# Editing a minibinder against nuclear transport factor 2

The target is nuclear transport factor 2, a protein that carries Ran into the nucleus. Its binding site combines hydrophobic strand residues with loops rich in charged side chains.

Target sequence: MSDYASIAKSFVNHYYGTFDNTNTRSSLTSLYRPDSYLVWEGQPSQGPENIMAALSRSELNVVKTQLTTIDPVPISNSGILVVVIGNLFVDHAYDRPLKFSSTFLLQPTPGQAGGYFIEGQIFRLFLD

Starting binder, 92 residues: SEPDGPGDIRFYVRASSFMEALKAFIQLQRAGRAVEGVEDPAERHRLLTASVAEIVEQARREHPIVNVLLEAVVDKDGRIARRRRKPISALQ

The predicted pose of the binder on its target:
Amino acid sequence: MSDYASIAKSFVNHYYGTFDNTNTRSSLTSLYRPDSYLVWEGQPSQGPENIMAALSRSELNVVKTQLTTIDPVPISNSGILVVVIGNLFVDHAYDRPLKFSSTFLLQPTPGQAGGYFIEGQIFRLFLD
Amino acid sequence: SEPDGPGDIRFYVRASSFMEALKAFIQLQRAGRAVEGVEDPAERHRLLTASVAEIVEQARREHPIVNVLLEAVVDKDGRIARRRRKPISALQ
């Protein structure tokens, strides 16, 4: 397994494991920088404060994610583009999975060897 | 509503955005769980159908611009039906 693929897999598994637990979700703030950009269902947010507000909507208070596909591609500046496909379960409805797609644009964190931050992110949920 | 199978009733919930559709999805799942304690399937069906019809009517009043339609099926046993995955050929 290539180094970038192992990094991407570890990153997105950590991301969603942290996201799924509201007691730890706020710690995702540290993965975003002031110029980080999220598009959530077509709505843009920039910077850690605005991004975390988008992730804290009441509809997302009880969730579980299940990743089915993690497709990494190495990009310039030692970055990694990752496409994730998975299932989202909301409000304990484990028999009613909602398919989702997420895209991460990861870049090495300046001054932190082996660390990555989220430069850009897209999230799409499918209700059908 | 129109029947989907023997005893099933199909509804469509209007939404003006994807997040409003997710909110409606949650309301539907909660309505289904609220009648799980009703042992008589016919009574469960009647109660759930009334609850879902109320959700549909409220959404109709609240969302004059429709960008998403969320499908809901109340099955003959008084439960929110599980959405089936259909083969691609069945969708064409």

The target's strands supply W40, V90, L98 and L125, while its loops contribute E41, R57, E59, D91, A93, R96 and L127. The binder meets them mainly with its first helix, from F18 to R33. Every structure and outcome here is computed, and none has been checked by experiment. Each trial edits the best design so far, called the parent.

## Trial 1: Q29M/L70E/R82E

Swap in Q29M/L70E/R82E and the design ends up a weaker predicted binder. In the parent, helix residue Q29 touches target A93, while strand residues L70 and R82 graze target L127 and meet target R96, respectively. The variant cannot be placed reliably, and no single edit can be blamed.

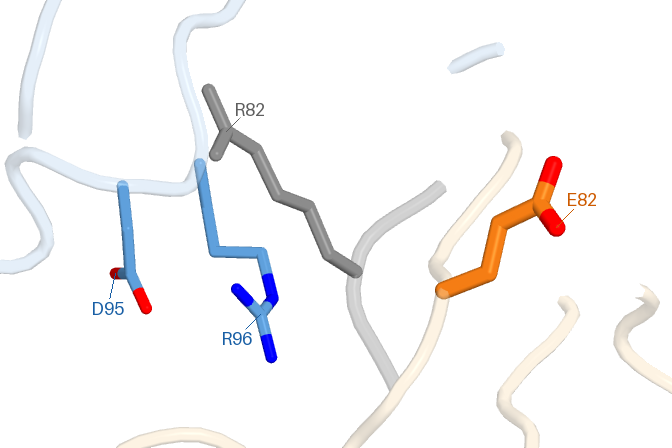
R82E overlaid on the parent's pose near target D95 and R96, with the old side chain gray, the new one orange and target residues blue. The close-ups each come from a single predicted structure, whose polar contacts are dashed; the discussion ignores those that don't recur across predictions.

## Trial 2: I26K

With I26K, modelled binding drops. The parent's I26 rests against target E59, V90 and D91. Lysine might seem to suit the two acids, but it yields no dependable pose, perhaps because its charge would sit against hydrophobic V90.

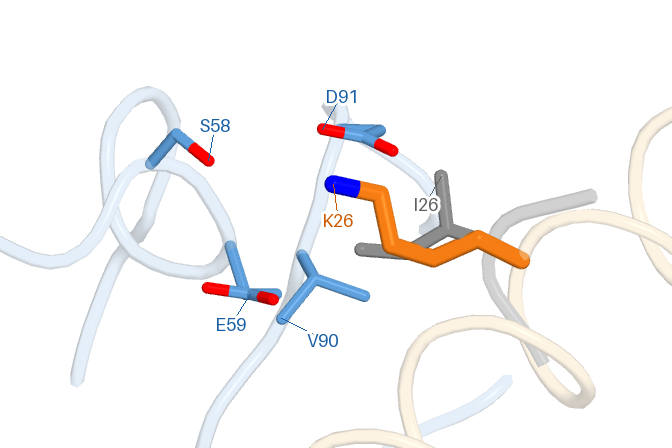
I26K beside target S58, E59, V90 and D91.

## Trial 3: A21R

Variant A21R is predicted to bind about as well as the parent. On the first helix, alanine only grazes target L127, whereas arginine lies against it and forms a salt bridge with target D128. Binder R82 also pairs with target D95, but binder F18 loses L127, possibly offsetting the gains. The edit is not kept.

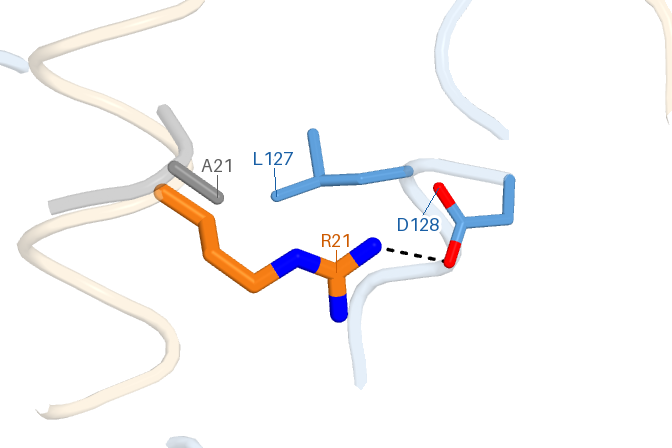
A21R beside target L127 and D128.

## Trial 4: R33N

With R33N, predicted binding suffers. Binder R33 holds target D91 through both a salt bridge and a hydrogen bond to its backbone. The variant's placement is uncertain, but short, neutral asparagine probably cannot reproduce that grip.

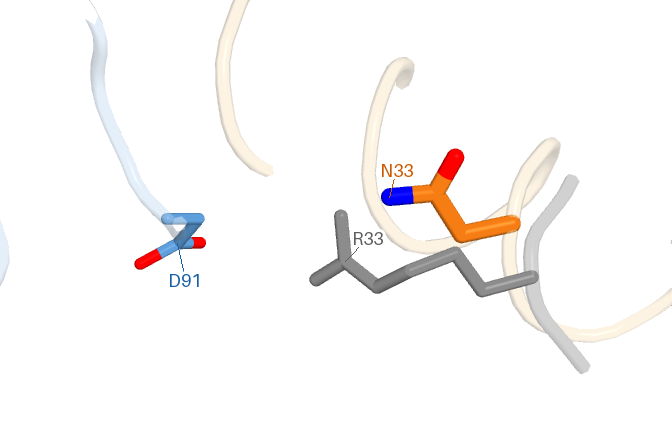
R33N beside target D91.

## Trial 5: K23Y

Swap in K23Y and the binder comes out weaker in the model. The parent's K23 lies along target E59 and pairs with its charge. No reliable pose emerges for tyrosine, which presumably adds bulk while giving up that attraction.

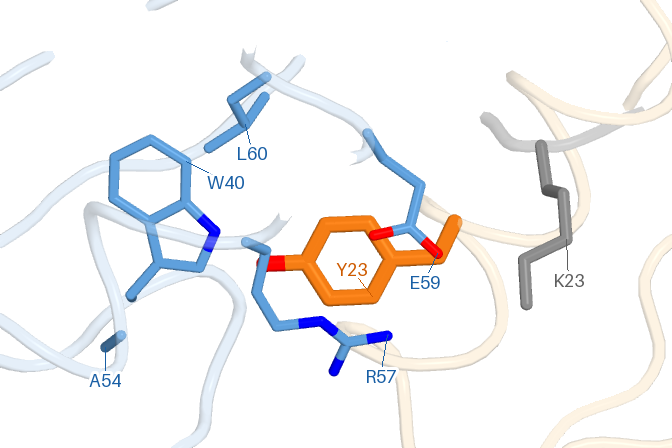
K23Y among target W40, R57, E59 and L60.

## Trial 6: F18Y/L22D/F25Y

With F18Y/L22D/F25Y, modelled binding holds steady, although the binder shifts. Its Y18 keeps target E41 but loses L125 and L127. Its D22 leaves target E59 and V90, retaining L125 and approaching the like charge of E41. Its Y25 trades target V90, R96 and L98 for L127.

New contacts elsewhere, including a salt bridge from binder R33 to target D95, may compensate. Because the pose moves, this says little about aspartate in the original arrangement. The parent stays.

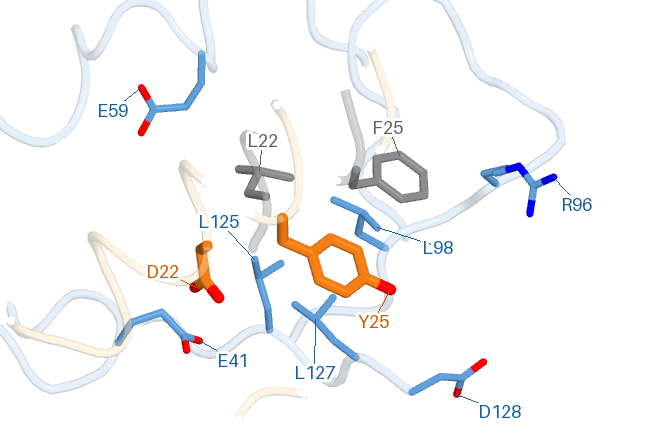
L22D and F25Y among target E41, E59, R96, L98, L125 and L127.

## Trial 7: R33Y

Variant R33Y behaves as a compromised binder in the prediction, with no trustworthy pose. Tyrosine reaches farther than asparagine, but it too lacks the charge to pair with target D91, which may explain both results.

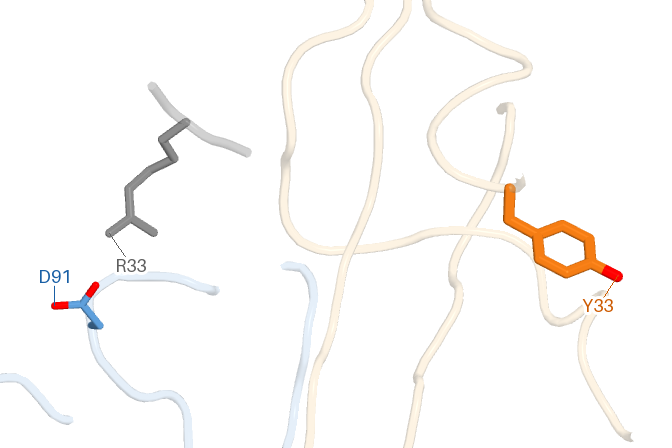
R33Y overlaid on the parent's pose near target D91.

## Trial 8: F18T

With F18T, predicted binding improves. Threonine preserves phenylalanine's contacts with target E41, L125 and L127 and adds a hydrogen bond to E41. Its hydroxyl and methyl groups plausibly suit this boundary between an acid and two leucines. Nearby, binder M19 loses target E59, and at target R96, binder R82 recedes as R83 approaches. F18T is carried forward.

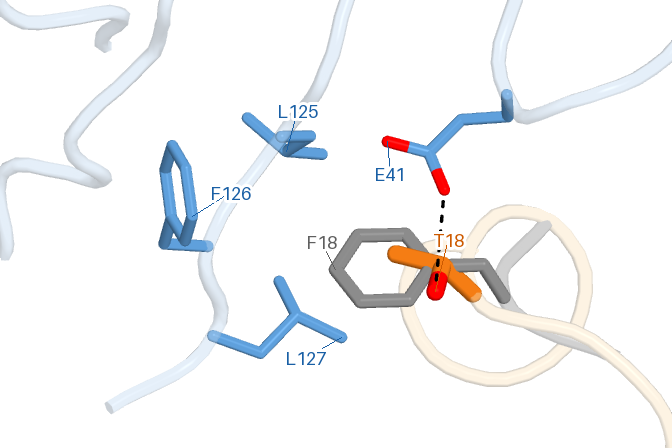
F18T beside target E41, L125, F126 and L127.

## Trial 9: R33Y

Swap in R33Y, now alongside T18, and the design ends up a far weaker predicted binder. Again it cannot be placed with confidence. The hydrogen bond gained farther along the helix apparently does not replace arginine's hold on target D91.

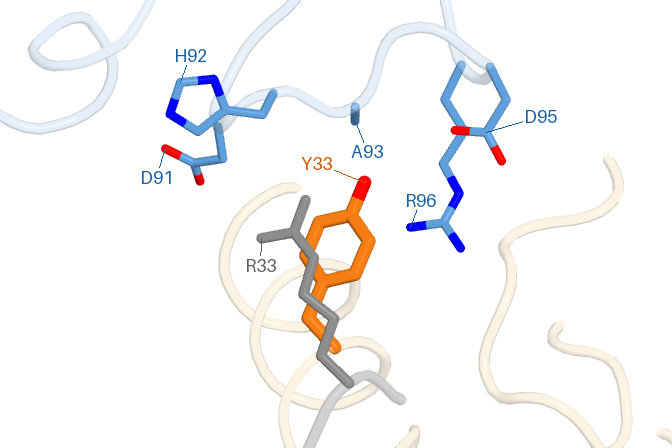
R33Y near target D91, H92, A93, D95 and R96.

## Trial 10: I26Y

With I26Y, modelled binding drops sharply. Isoleucine fits among target E59, V90 and D91, where a large aromatic ring may be crowded. The variant gives no reliable pose to confirm this.

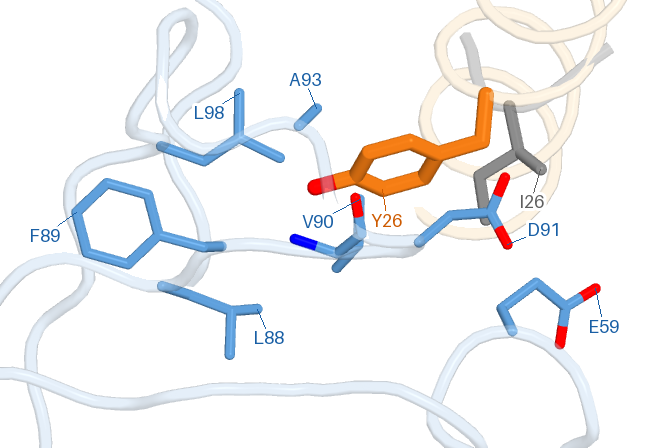
I26Y overlaid on the parent's pose near target E59, V90, D91 and L98.

## Trial 11: L22I

Variant L22I is computed to be a poorer binder. Isoleucine retains leucine's contacts with target V90 and L125 but loses E59, which binder M19 regains. The two side chains are equal in size, so branching closer to the backbone probably fits less well.

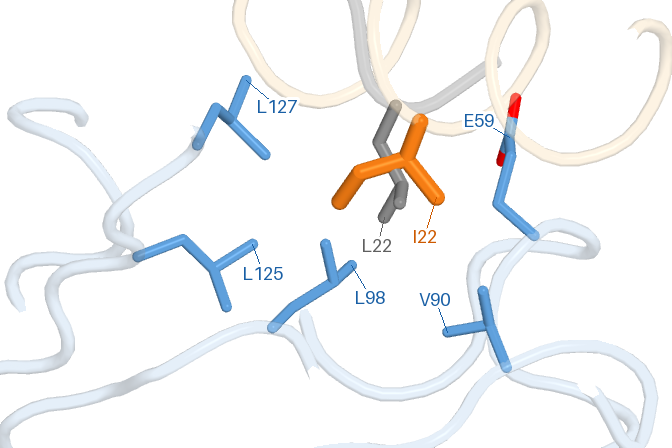
L22I among target E59, V90, L98 and L125.

## Trial 12: R82V

With R82V, predicted binding suffers. On the binder's third strand, R82 only brushes target R96, and valine makes no lasting target contact. Binder R83 also ceases to hold its charge near R96. These contacts do not explain the decline.

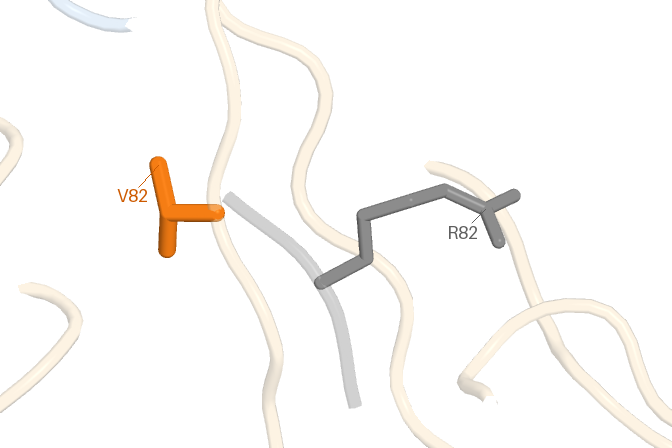
R82V, with the parent overlaid on the variant's pose and no target residue close enough to draw.

## Trial 13: R83I

Swap in R83I and the design ends up a stronger predicted binder. The parent's R83, also on the third strand, presses against the like charge of target R96. Isoleucine scarcely reaches that residue, while binder Q29 and I80 now settle against it. Relief of repulsion is a plausible reason, and R83I joins F18T in the parent.

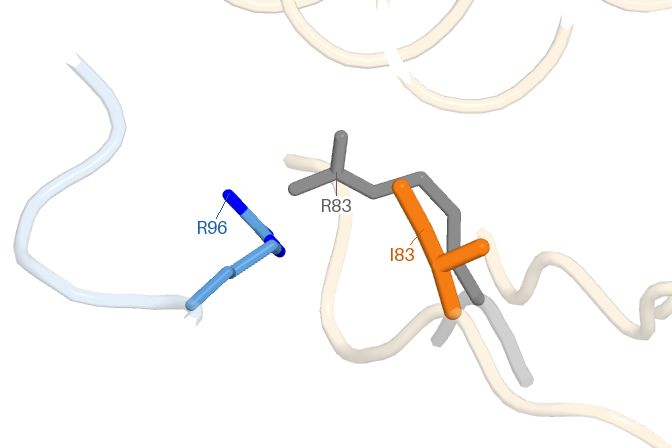
R83I beside target R96.

## Trial 14: L22A/I26K/R30I

With L22A/I26K/R30I, modelled binding falls steeply, leaving no dependable pose. In the parent, L22 and I26 both cover target V90, and R30 forms a salt bridge with target D91. I26K was unfavorable alone in an earlier parent, but each edit's share here is unknown.

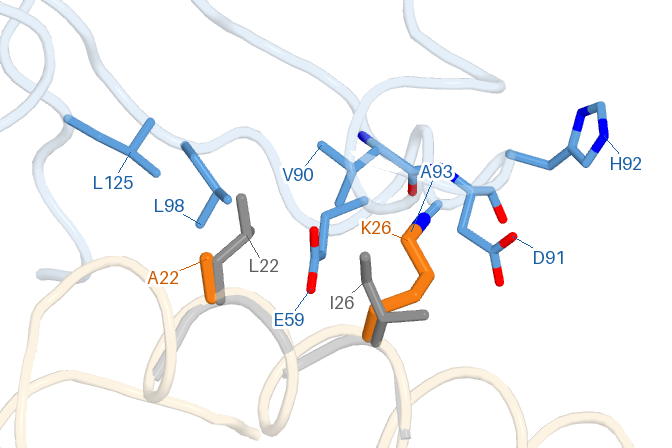
L22A and I26K overlaid on the parent's pose near target E59, V90, D91 and L125.

## Trial 15: L70G

Variant L70G behaves as a severely compromised binder in the model. L70, on the binder's second strand, rests against target L127 in this parent, and glycine keeps no steady contact. Besides removing hydrophobic surface, flexible glycine may destabilize the strand.

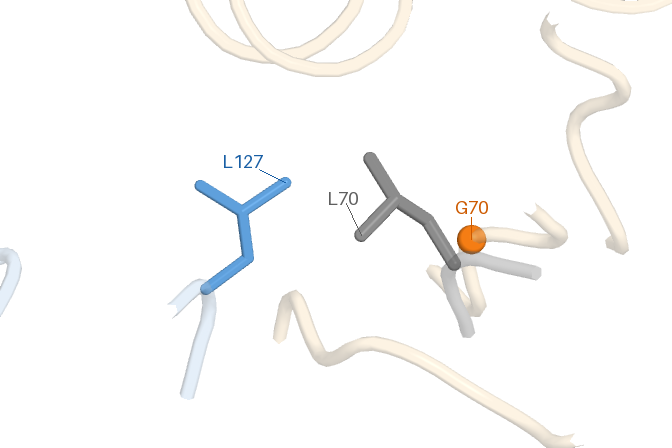
L70G beside target L127.

## Trial 16: F25W/Q29L/R85K

With F25W/Q29L/R85K, predicted binding improves greatly. Binder W25 keeps target L98 and exchanges V90 and R96 for L127. Binder L29 keeps target A93 but releases R96. On the third strand, K85 preserves arginine's packing and backbone-to-backbone hydrogen bond with target L127.

A broad ring spanning two leucines and a nonpolar partner for alanine could both help, but no edit is tested alone. All three are carried forward.

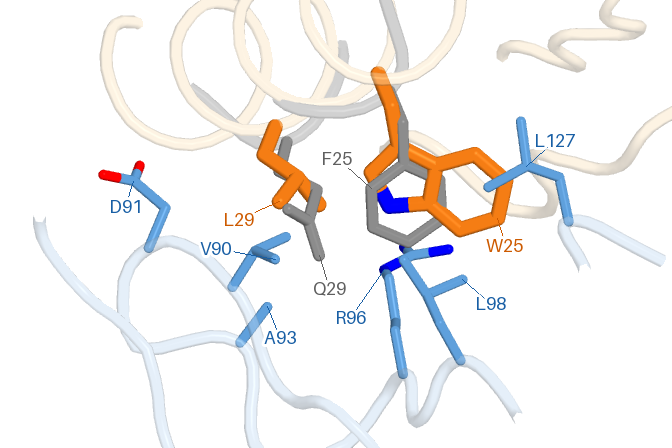
F25W and Q29L among target V90, A93, R96, L98 and L127.

## Trial 17: M19Y/L29Y/K85M

Swap in M19Y/L29Y/K85M and the binder is expected to be far weaker. The parent's M19 nestles against target W40, E41 and R57, its L29 against A93 and its K85 against L127. Two tyrosines might crowd the helix face, but without a reliable pose or separate variants the cause stays open.

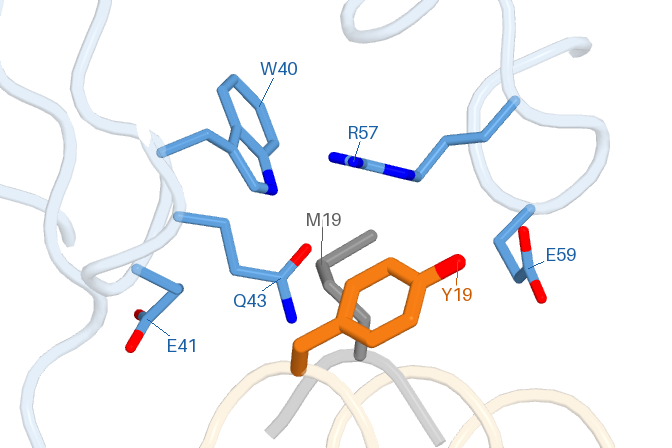
M19Y near target W40, E41, Q43, R57 and E59.

## Trial 18: I26V

With I26V, modelled binding drops. Valine, one carbon smaller, still touches target V90 and D91 but no longer reaches E59. Together with the lysine and tyrosine results, this suggests a spot sensitive to both size and chemistry.

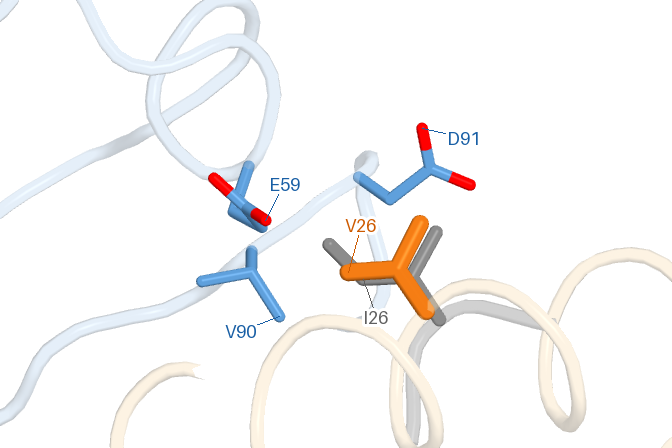
I26V beside target E59, V90 and D91.

## Trial 19: L22F

Variant L22F is predicted to be a poorer binder. The ring keeps target E59 and L125, gains W40 and L98, and loses V90. Binder T18 gains a hydrogen bond to target R124 but gives up its packing against E41, L125 and L127, while binder K23 nears the like charge of target R57. The extra bulk seems to unsettle its neighbors.

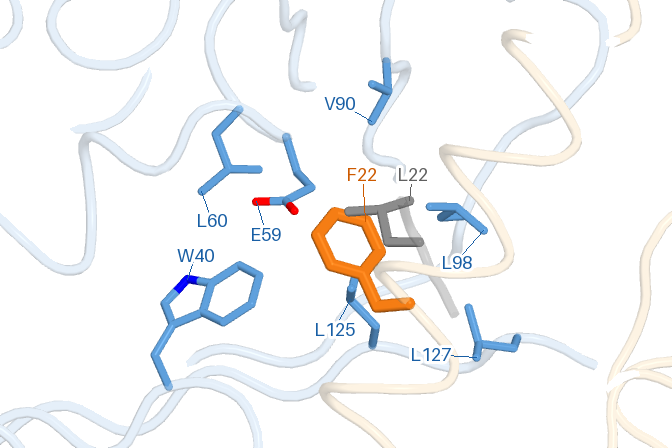
L22F among target W40, E59, V90, L98 and L125.

## The final design: F18T/F25W/Q29L/R83I/R85K

The best design overall comes from trial 16 and is predicted to bind far better than the start, with a confidently modelled interface.

Final sequence: SEPDGPGDIRFYVRASSTMEALKAWIQLLRAGRAVEGVEDPAERHRLLTASVAEIVEQARREHPIVNVLLEAVVDKDGRIARIRKKPISALQ

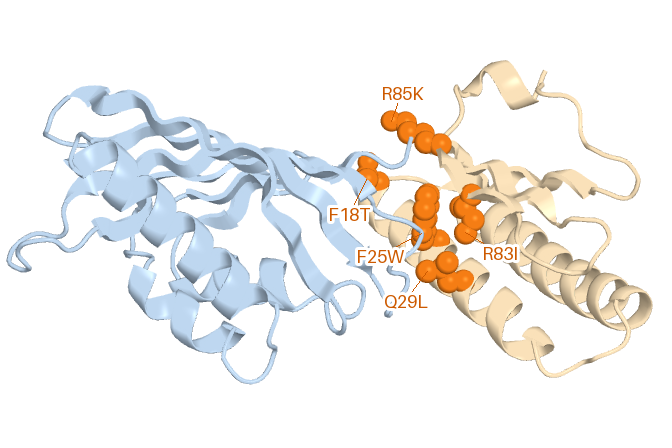
The final complex, with the target pale blue, the binder pale orange and side chains that differ from the start as orange spheres.

## What this target wants from a binder

The predictions favor a helix with a closely fitted hydrophobic center: binder L22 and I26 over target V90, with M19 against target W40. Around it, they favor a small hydrogen-bonding T18 beside target E41, K23 beside target E59, and positive R30 and R33 at target D91. Binder W25, L29 and K85 are supported as a set.

Beyond the helix, the models favor hydrophobic L70 against target L127 and uncharged I83 near target R96, with backbone hydrogen bonds from binder I80 to R96 and from K85 to L127. They also prefer keeping binder R82, for reasons the contacts leave unclear.

In the binder, the predictions argue against neutral replacements for K23 or R33, glycine at 70, a charged, larger or smaller residue at 26, and isoleucine or phenylalanine at 22.